Side-chain replacements in a minibinder against a Nocardioides DUF4429 protein

The surface that the binder covered on its target, a DUF4429 domain-containing protein from Nocardioides, had two neighbouring parts. One was formed by the start of the chain, portions of strand and a loop bearing a leucine and an aspartate. The other was the face of a helix, where a tryptophan and alanines lay among charged side chains.

Target sequence: MARTQLVGTNGRIDFTLDGLTFRRTKSEAEARGVERLHDVRWAQIDGATVGSTSTGKPVVLVRVAAAPTDLAGRHDPHAVKLKRSMTDEATEFVALVNDEIATRRRWDEAAEA

The binder was a three-helix miniprotein of 63 residues.

Starting sequence: GPSIKELRERVRELAERLSREGRVSPSLFEKQRAAMSAFEDNAGNEAKRKEVLRSLIAVFENA

Predicted structure:
Amino acid sequence: MARTQLVGTNGRIDFTLDGLTFRRTKSEAEARGVERLHDVRWAQIDGATVGSTSTGKPVVLVRVAAAPTDLAGRHDPHAVKLKRSMTDEATEFVALVNDEIATRRRWDEAAEA
Amino acid sequence: GPSIKELRERVRELAERLSREGRVSPSLFEKQRAAMSAFEDNAGNEAKRKEVLRSLIAVFENA
Repeated sequence: MARTQLVGTNGRIDFTLDGLTFRRTKSEAEARGVERLHDVRWAQIDGATVGSTSTGKPVVLVRVAAAPTDLAGRHDPHAVKLKRSMTDEATEFVALVNDEIATRRRWDEAAEA
Repeated sequence: GPSIKELRERVRELAERLSREGRVSPSLFEKQRAAMSAFEDNAGNEAKRKEVLRSLIAVFENA
């Protein structure tokens, strides 16, 4: 099981030992043209933020290195939309992701020194 | 014996396997975090850095 998870309205993000796993229902994956289960390793992740949809729902956005940048928001495989009541959970999750990335960068730099 | 690079690669392989198998717990996160901190804290001490990585590998193998 992941250490933590963020359950959205159009998918879920699991915080795992080796990265993030994006999970979607079959119908959601088909609608977005993405896989039902999509793993991204920590080294591929540049950061995460909380954004908003045009209707004001919070969205967790994960920036993945070398990912296509021209995808519309609903087709972004690394975006998960949340209920309006979940802004605090989104903020906490993004903080965990960004902290993990910063720690791993320090670890990589230390190994190279 | 294995290099620091080889030991780090083994840690990554085990973490990936544990995550894929769903064999992840709060204790494993804390042990990984502690090992990363100990590795960072032991710059210039190759023997201690190797020991830290081998200990983490043992934790992951026995998870």

All structures and effects described here came from computation, and none was measured in an experiment. Each variant was made from the best design so far, called the incumbent, and was compared with it.

According to the prediction, A15->L made the binder worse at holding the target. In the starting design, A15 on the binder's first helix lay against target L17. The leucine variant could not be placed reliably, so its contacts were unknown. A likely reading is that alanine's methyl group already filled the available space and a larger side chain crowded the target loop. Alanine was kept.

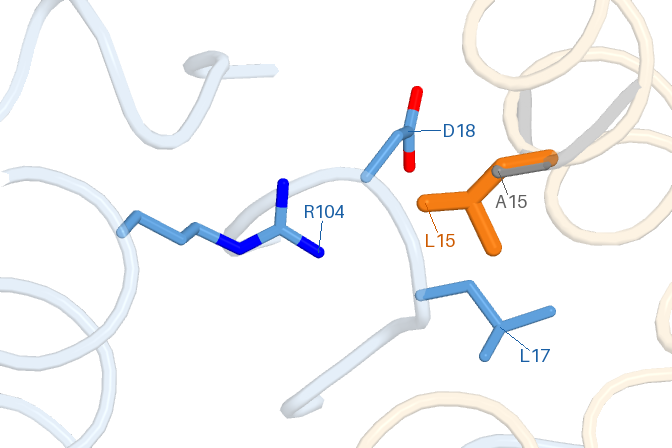
A15->L laid onto the earlier design's pose, with the old side chain in gray, the new one in orange and target L17, D18 and R104 in blue. Only one of the repeated predictions is pictured each time, with dashes for its possible hydrogen bonds; a bond that most other predictions lack is treated as absent in the text.

E40->A yielded a binder expected to grip the target about as firmly as the incumbent. E40, on the binder's second helix, had rested against target R106 and formed a salt bridge with it. Alanine only grazed target A110, and binder L53 lost contact with target W107. The salt bridge apparently contributed little, as is common for charges that water can also satisfy. The replacement was not adopted.

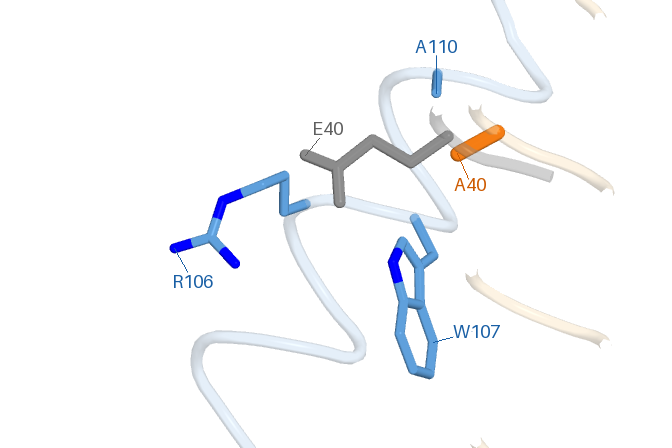
E40->A, shown with target R106, W107 and A110.

The A15->M variant showed poorer predicted binding. Where alanine had fitted against target L17, methionine left the complex without a dependable arrangement. Methionine is unbranched and more flexible than leucine, so the similar result suggested that size mattered more than shape here. The starting design remained the incumbent.

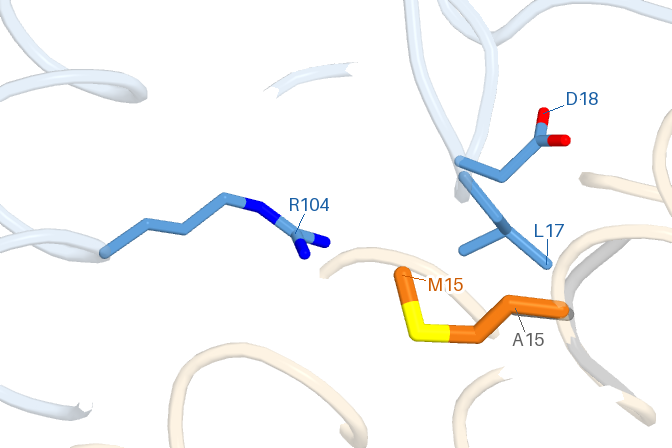
A15->M laid onto the earlier design's pose, beside target L17, D18 and R104.

S19->Q was evaluated for its effect on binding, and the computed verdict was favorable. Near the end of the binder's first helix, serine had touched target T16 and hydrogen-bonded to target D18 and the backbone of L17. Glutamine kept that backbone bond, reached the backbone of target M1 as well, and lay against target T16 and D18. Its longer reach and its amide, which can both donate and accept hydrogen bonds, probably suited this exposed backbone. Contacts also shifted elsewhere, with binder Q32 leaving target L17. This variant became the incumbent.

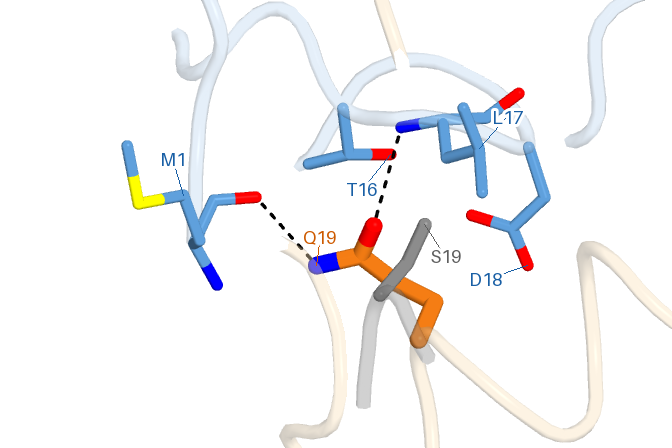
S19->Q, shown with target M1, T16, L17 and D18.

F29->I was predicted to make the binder better at holding the target. In the incumbent, this phenylalanine on the second helix spread over target A2, R3, T16 and L17. Isoleucine settled instead against target T4, F15 and T16. Nearby, binder Q19 gained a hydrogen bond to target T16, and binder Q32 returned to target L17 and bonded to its backbone. The more compact hydrophobic side chain may have let its polar neighbours seat more closely. I29 was carried forward together with Q19.

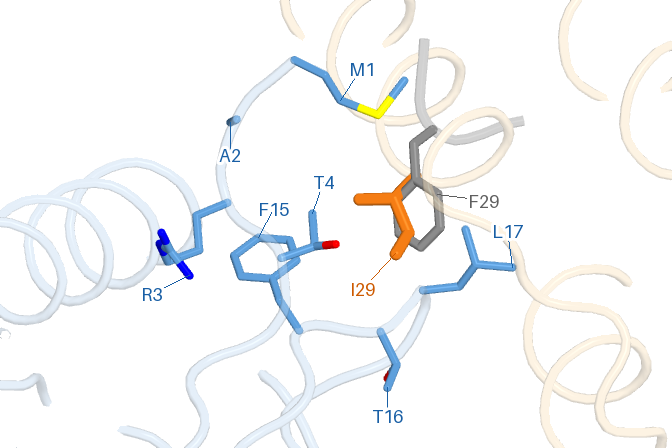
F29->I, shown with target M1 to T4 and F15 to L17.

R49->Q gave a binder whose modelled grip was about as firm as the incumbent's. By this stage R49, on the binder's third helix, only brushed target A110, and glutamine made no lasting contact. Binder I29 picked up target L17, without an evident benefit. The incumbent was unchanged.

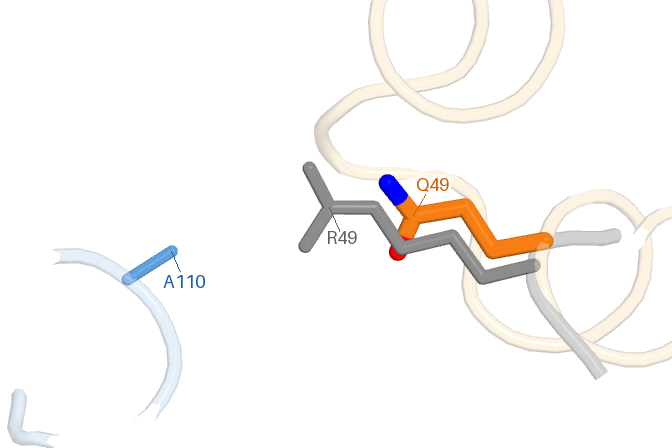
R49->Q, shown with target A110.

The F60->D variant showed much poorer binding in the prediction. F60 had reached from the binder's third helix to target L17, which binder A15, L18 and V24 also helped to surround. With aspartate, no trustworthy placement of the binder emerged. Exchanging a large aromatic ring for a small charged group probably spoiled this hydrophobic pocket and may also have disturbed the binder's own core. Phenylalanine stayed.

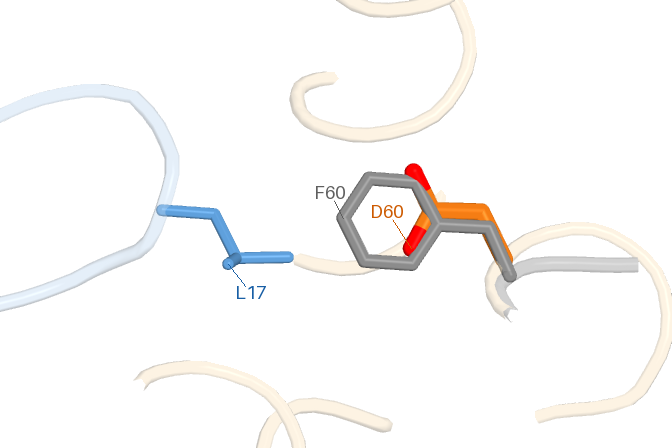
F60->D, shown with target L17.

E40->A was evaluated again, now alongside Q19 and I29, and the predicted effect was favorable. Alanine gave up the salt bridge with target R106 but this time remained against that residue. Binder R8 and Q19 gained hydrogen bonds to the backbones of target W107 and L17, respectively, and binder I29 met target L17. The short side chain may have allowed a closer fit that the starting design could not exploit, which illustrates how a replacement can depend on its background. A40 joined the incumbent.

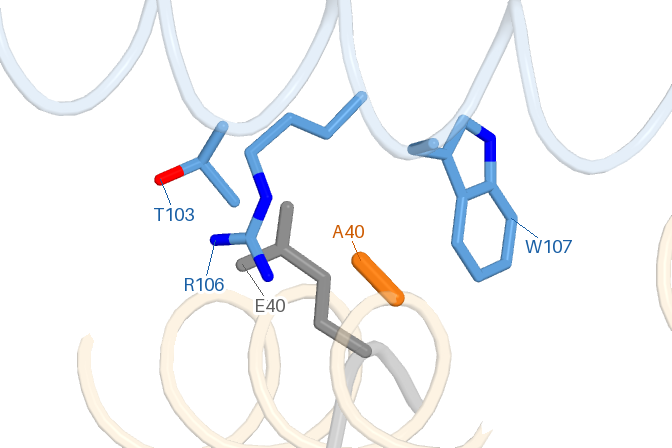
E40->A, shown with target T103, R106 and W107.

According to the prediction, Q32->W made the binder far worse at holding the target. The glutamine, on the second helix, had lain against target L17 and hydrogen-bonded to its backbone. Tryptophan still touched L17 and extended to target R104 and E100, bonding to the latter. However, the backbone bond disappeared, binder L18 lost target L17, and binder Q19 lost its bond to target T16. The bulky ring seemed to gain its new contacts at the expense of the fit around the loop, and the variant was set aside.

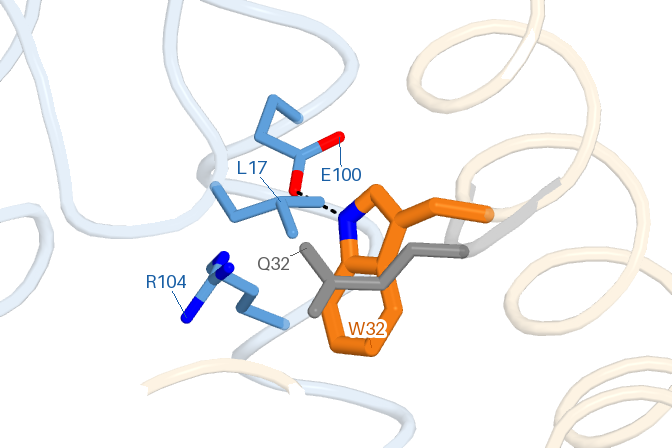
Q32->W, shown with target L17, E100 and R104.

M36->Q yielded a binder computed to grip far less firmly than the incumbent. M36, on the binder's second helix, nestled against target R104 and W107. Glutamine touched the same residues, although binder R8 lost its bond to the backbone of target W107. The contacts alone did not explain so large a loss. Plausibly, a polar amide paid a price for leaving water to lie against tryptophan and the hydrocarbon stem of arginine. Methionine was retained.

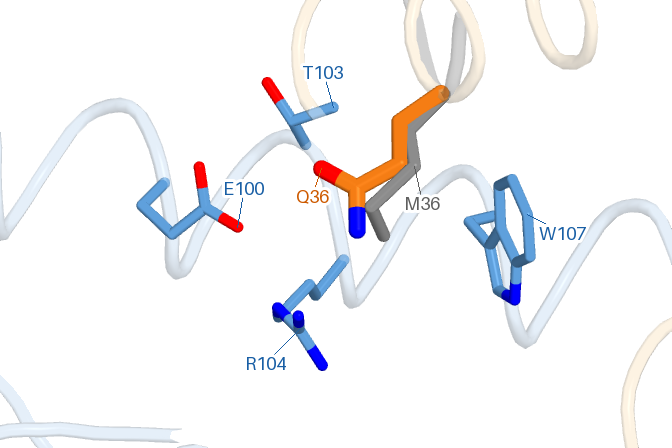
M36->Q, shown with target E100, T103, R104 and W107.

The Q19->E variant showed poorer modelled binding. Glutamate preserved the hydrogen bonds to target T16 and the L17 backbone, and added one to the backbone of target D18. It also placed a negative charge beside that aspartate. Since glutamate and glutamine are nearly alike in shape, repulsion was the most likely cause. Q19 remained.

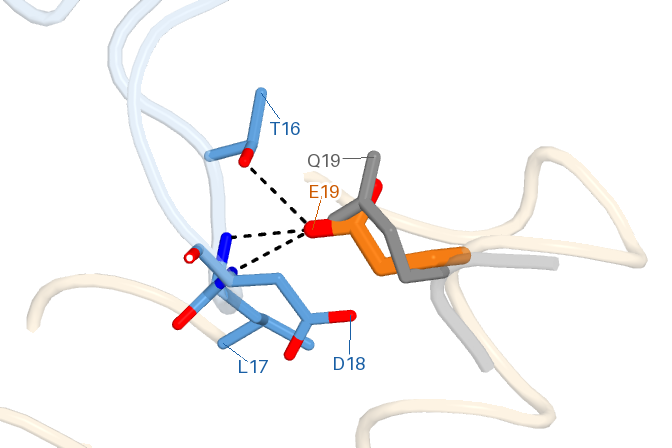
Q19->E, shown with target T16, L17 and D18.

R33->V was evaluated, and its computed effect on binding was strongly unfavorable. From the binder's second helix, arginine had stretched along target F15, L96 and E100 and formed salt bridges with target D99 and E100. Valine reached only F15, and binder R8 and Q19 also lost hydrogen bonds. This acidic patch appeared to reward length and positive charge, though valine removed both at once and could not distinguish them. The incumbent kept its arginine.

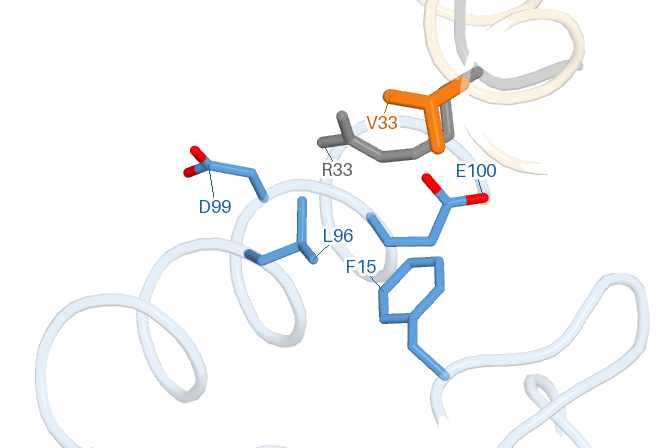
R33->V, shown with target F15, L96, D99 and E100.

R8->Y was predicted to leave the binder much worse at holding the target. R8, on the binder's first helix, had lain against target W107 and A111 and bonded to the W107 backbone. Tyrosine kept the packing but bonded to target D108 instead. Farther away, binder Q19 lost its bond to the target L17 backbone, and binder R33 and A40 lost packing against the target helix. Despite some gains, including a salt bridge from binder E16 to target R41, the rigid ring may have shifted the binder into a poorer fit. It was not adopted.

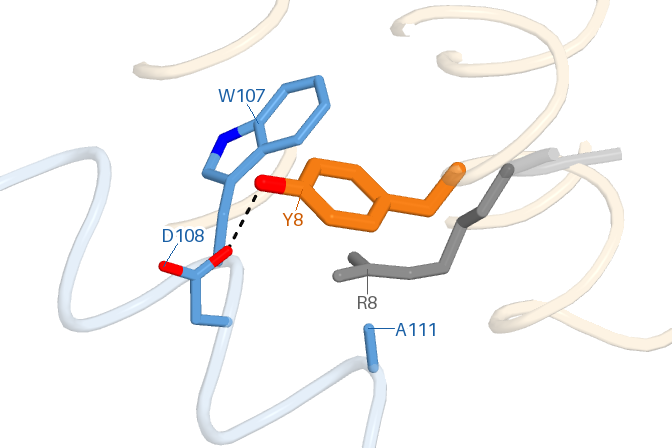
R8->Y, shown with target W107, D108 and A111.

S37->Q produced a binder expected to grip less firmly than the incumbent. The serine, on the second helix, had only skimmed target T103 and R106. Glutamine made a hydrogen bond to target D99, while binder R33 lost its packing against target E100. The longer side chain may have intruded on the patch that R33 used. Serine was kept.

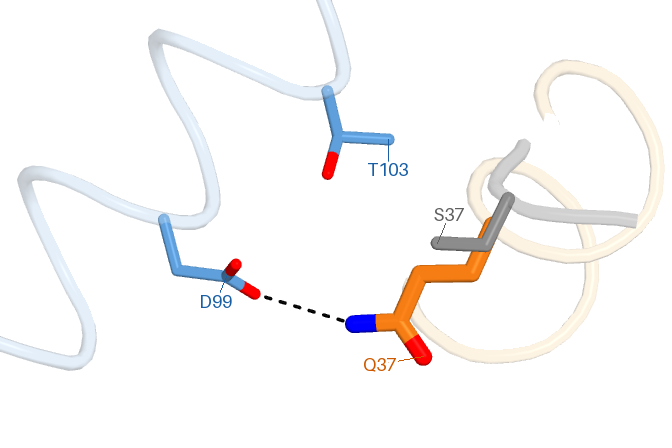
S37->Q, shown with target D99 and T103.

The M36->T variant showed far poorer predicted binding. Threonine touched target T103 and W107 but no longer reached R104. Binder R8 lost target A111 and its bond to the W107 backbone, and binder I29 left target L17. Together with the glutamine variant, this suggested that the position needed a side chain both long and nonpolar. Methionine again stayed.

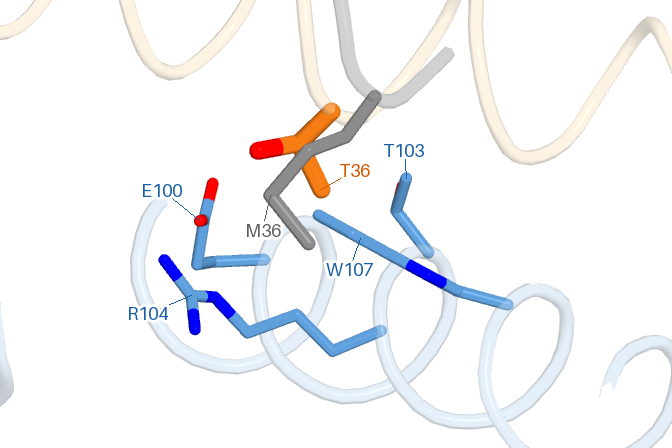
M36->T, shown with target E100, T103, R104 and W107.

R49->Q was evaluated again, now with A40 present, and the prediction was favorable. Arginine and glutamine alike made only glancing contact with target A110, so the local contacts did not explain the gain. Elsewhere, binder E16 formed a salt bridge with target R41 and binder F39 met target A111, which pointed to an indirect effect on how the binder sat. This variant became the incumbent.

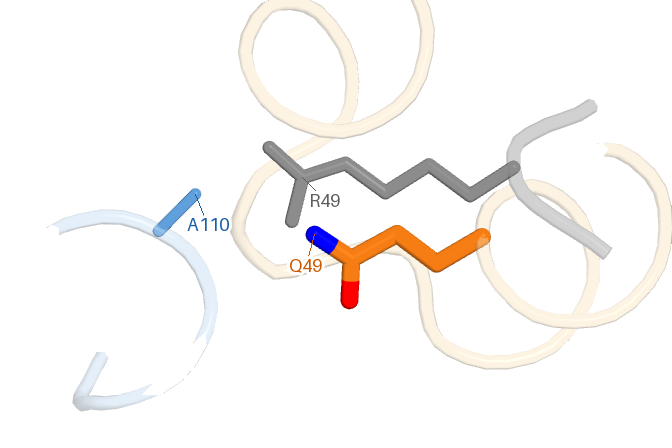
R49->Q, shown beside target A110.

The best design overall therefore carried S19->Q/F29->I/E40->A/R49->Q. It was predicted to bind far better than the starting design, and its interface was modelled with confidence.

Final sequence: GPSIKELRERVRELAERLQREGRVSPSLIEKQRAAMSAFADNAGNEAKQKEVLRSLIAVFENA

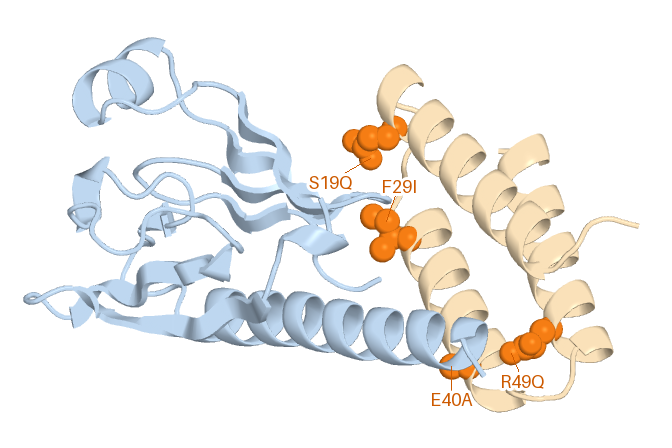
The whole final complex, with the target in pale blue, the binder in pale orange and the side chains that differ from the start as orange spheres.

At the target's loop, the predictions favored a close hydrophobic enclosure of L17, built from binder A15, L18, V24, I29 and F60. They preferred a small residue at 15, compact isoleucine over phenylalanine at 29, and an aromatic ring over a charge at 60. At the rim, they favored neutral glutamines at binder positions 19 and 32, hydrogen-bonded to the loop's backbone.

Along the target's helix, the predictions favored long, nonpolar M36 against target R104 and W107, with binder F39 and L53, which were never varied, also covering the tryptophan. Arginine was preferred at binder positions 8 and 33, although the salt bridges of R33 were absent from the final model. Alanine at 40 and glutamine at 49 helped only once other replacements were in place. The binder features to avoid were added bulk at 15, 32 or 37, a negative charge at 19 or 60, a polar residue at 36, a short one at 33 and tyrosine at 8, even where the new side chain offered a hydrogen bond of its own.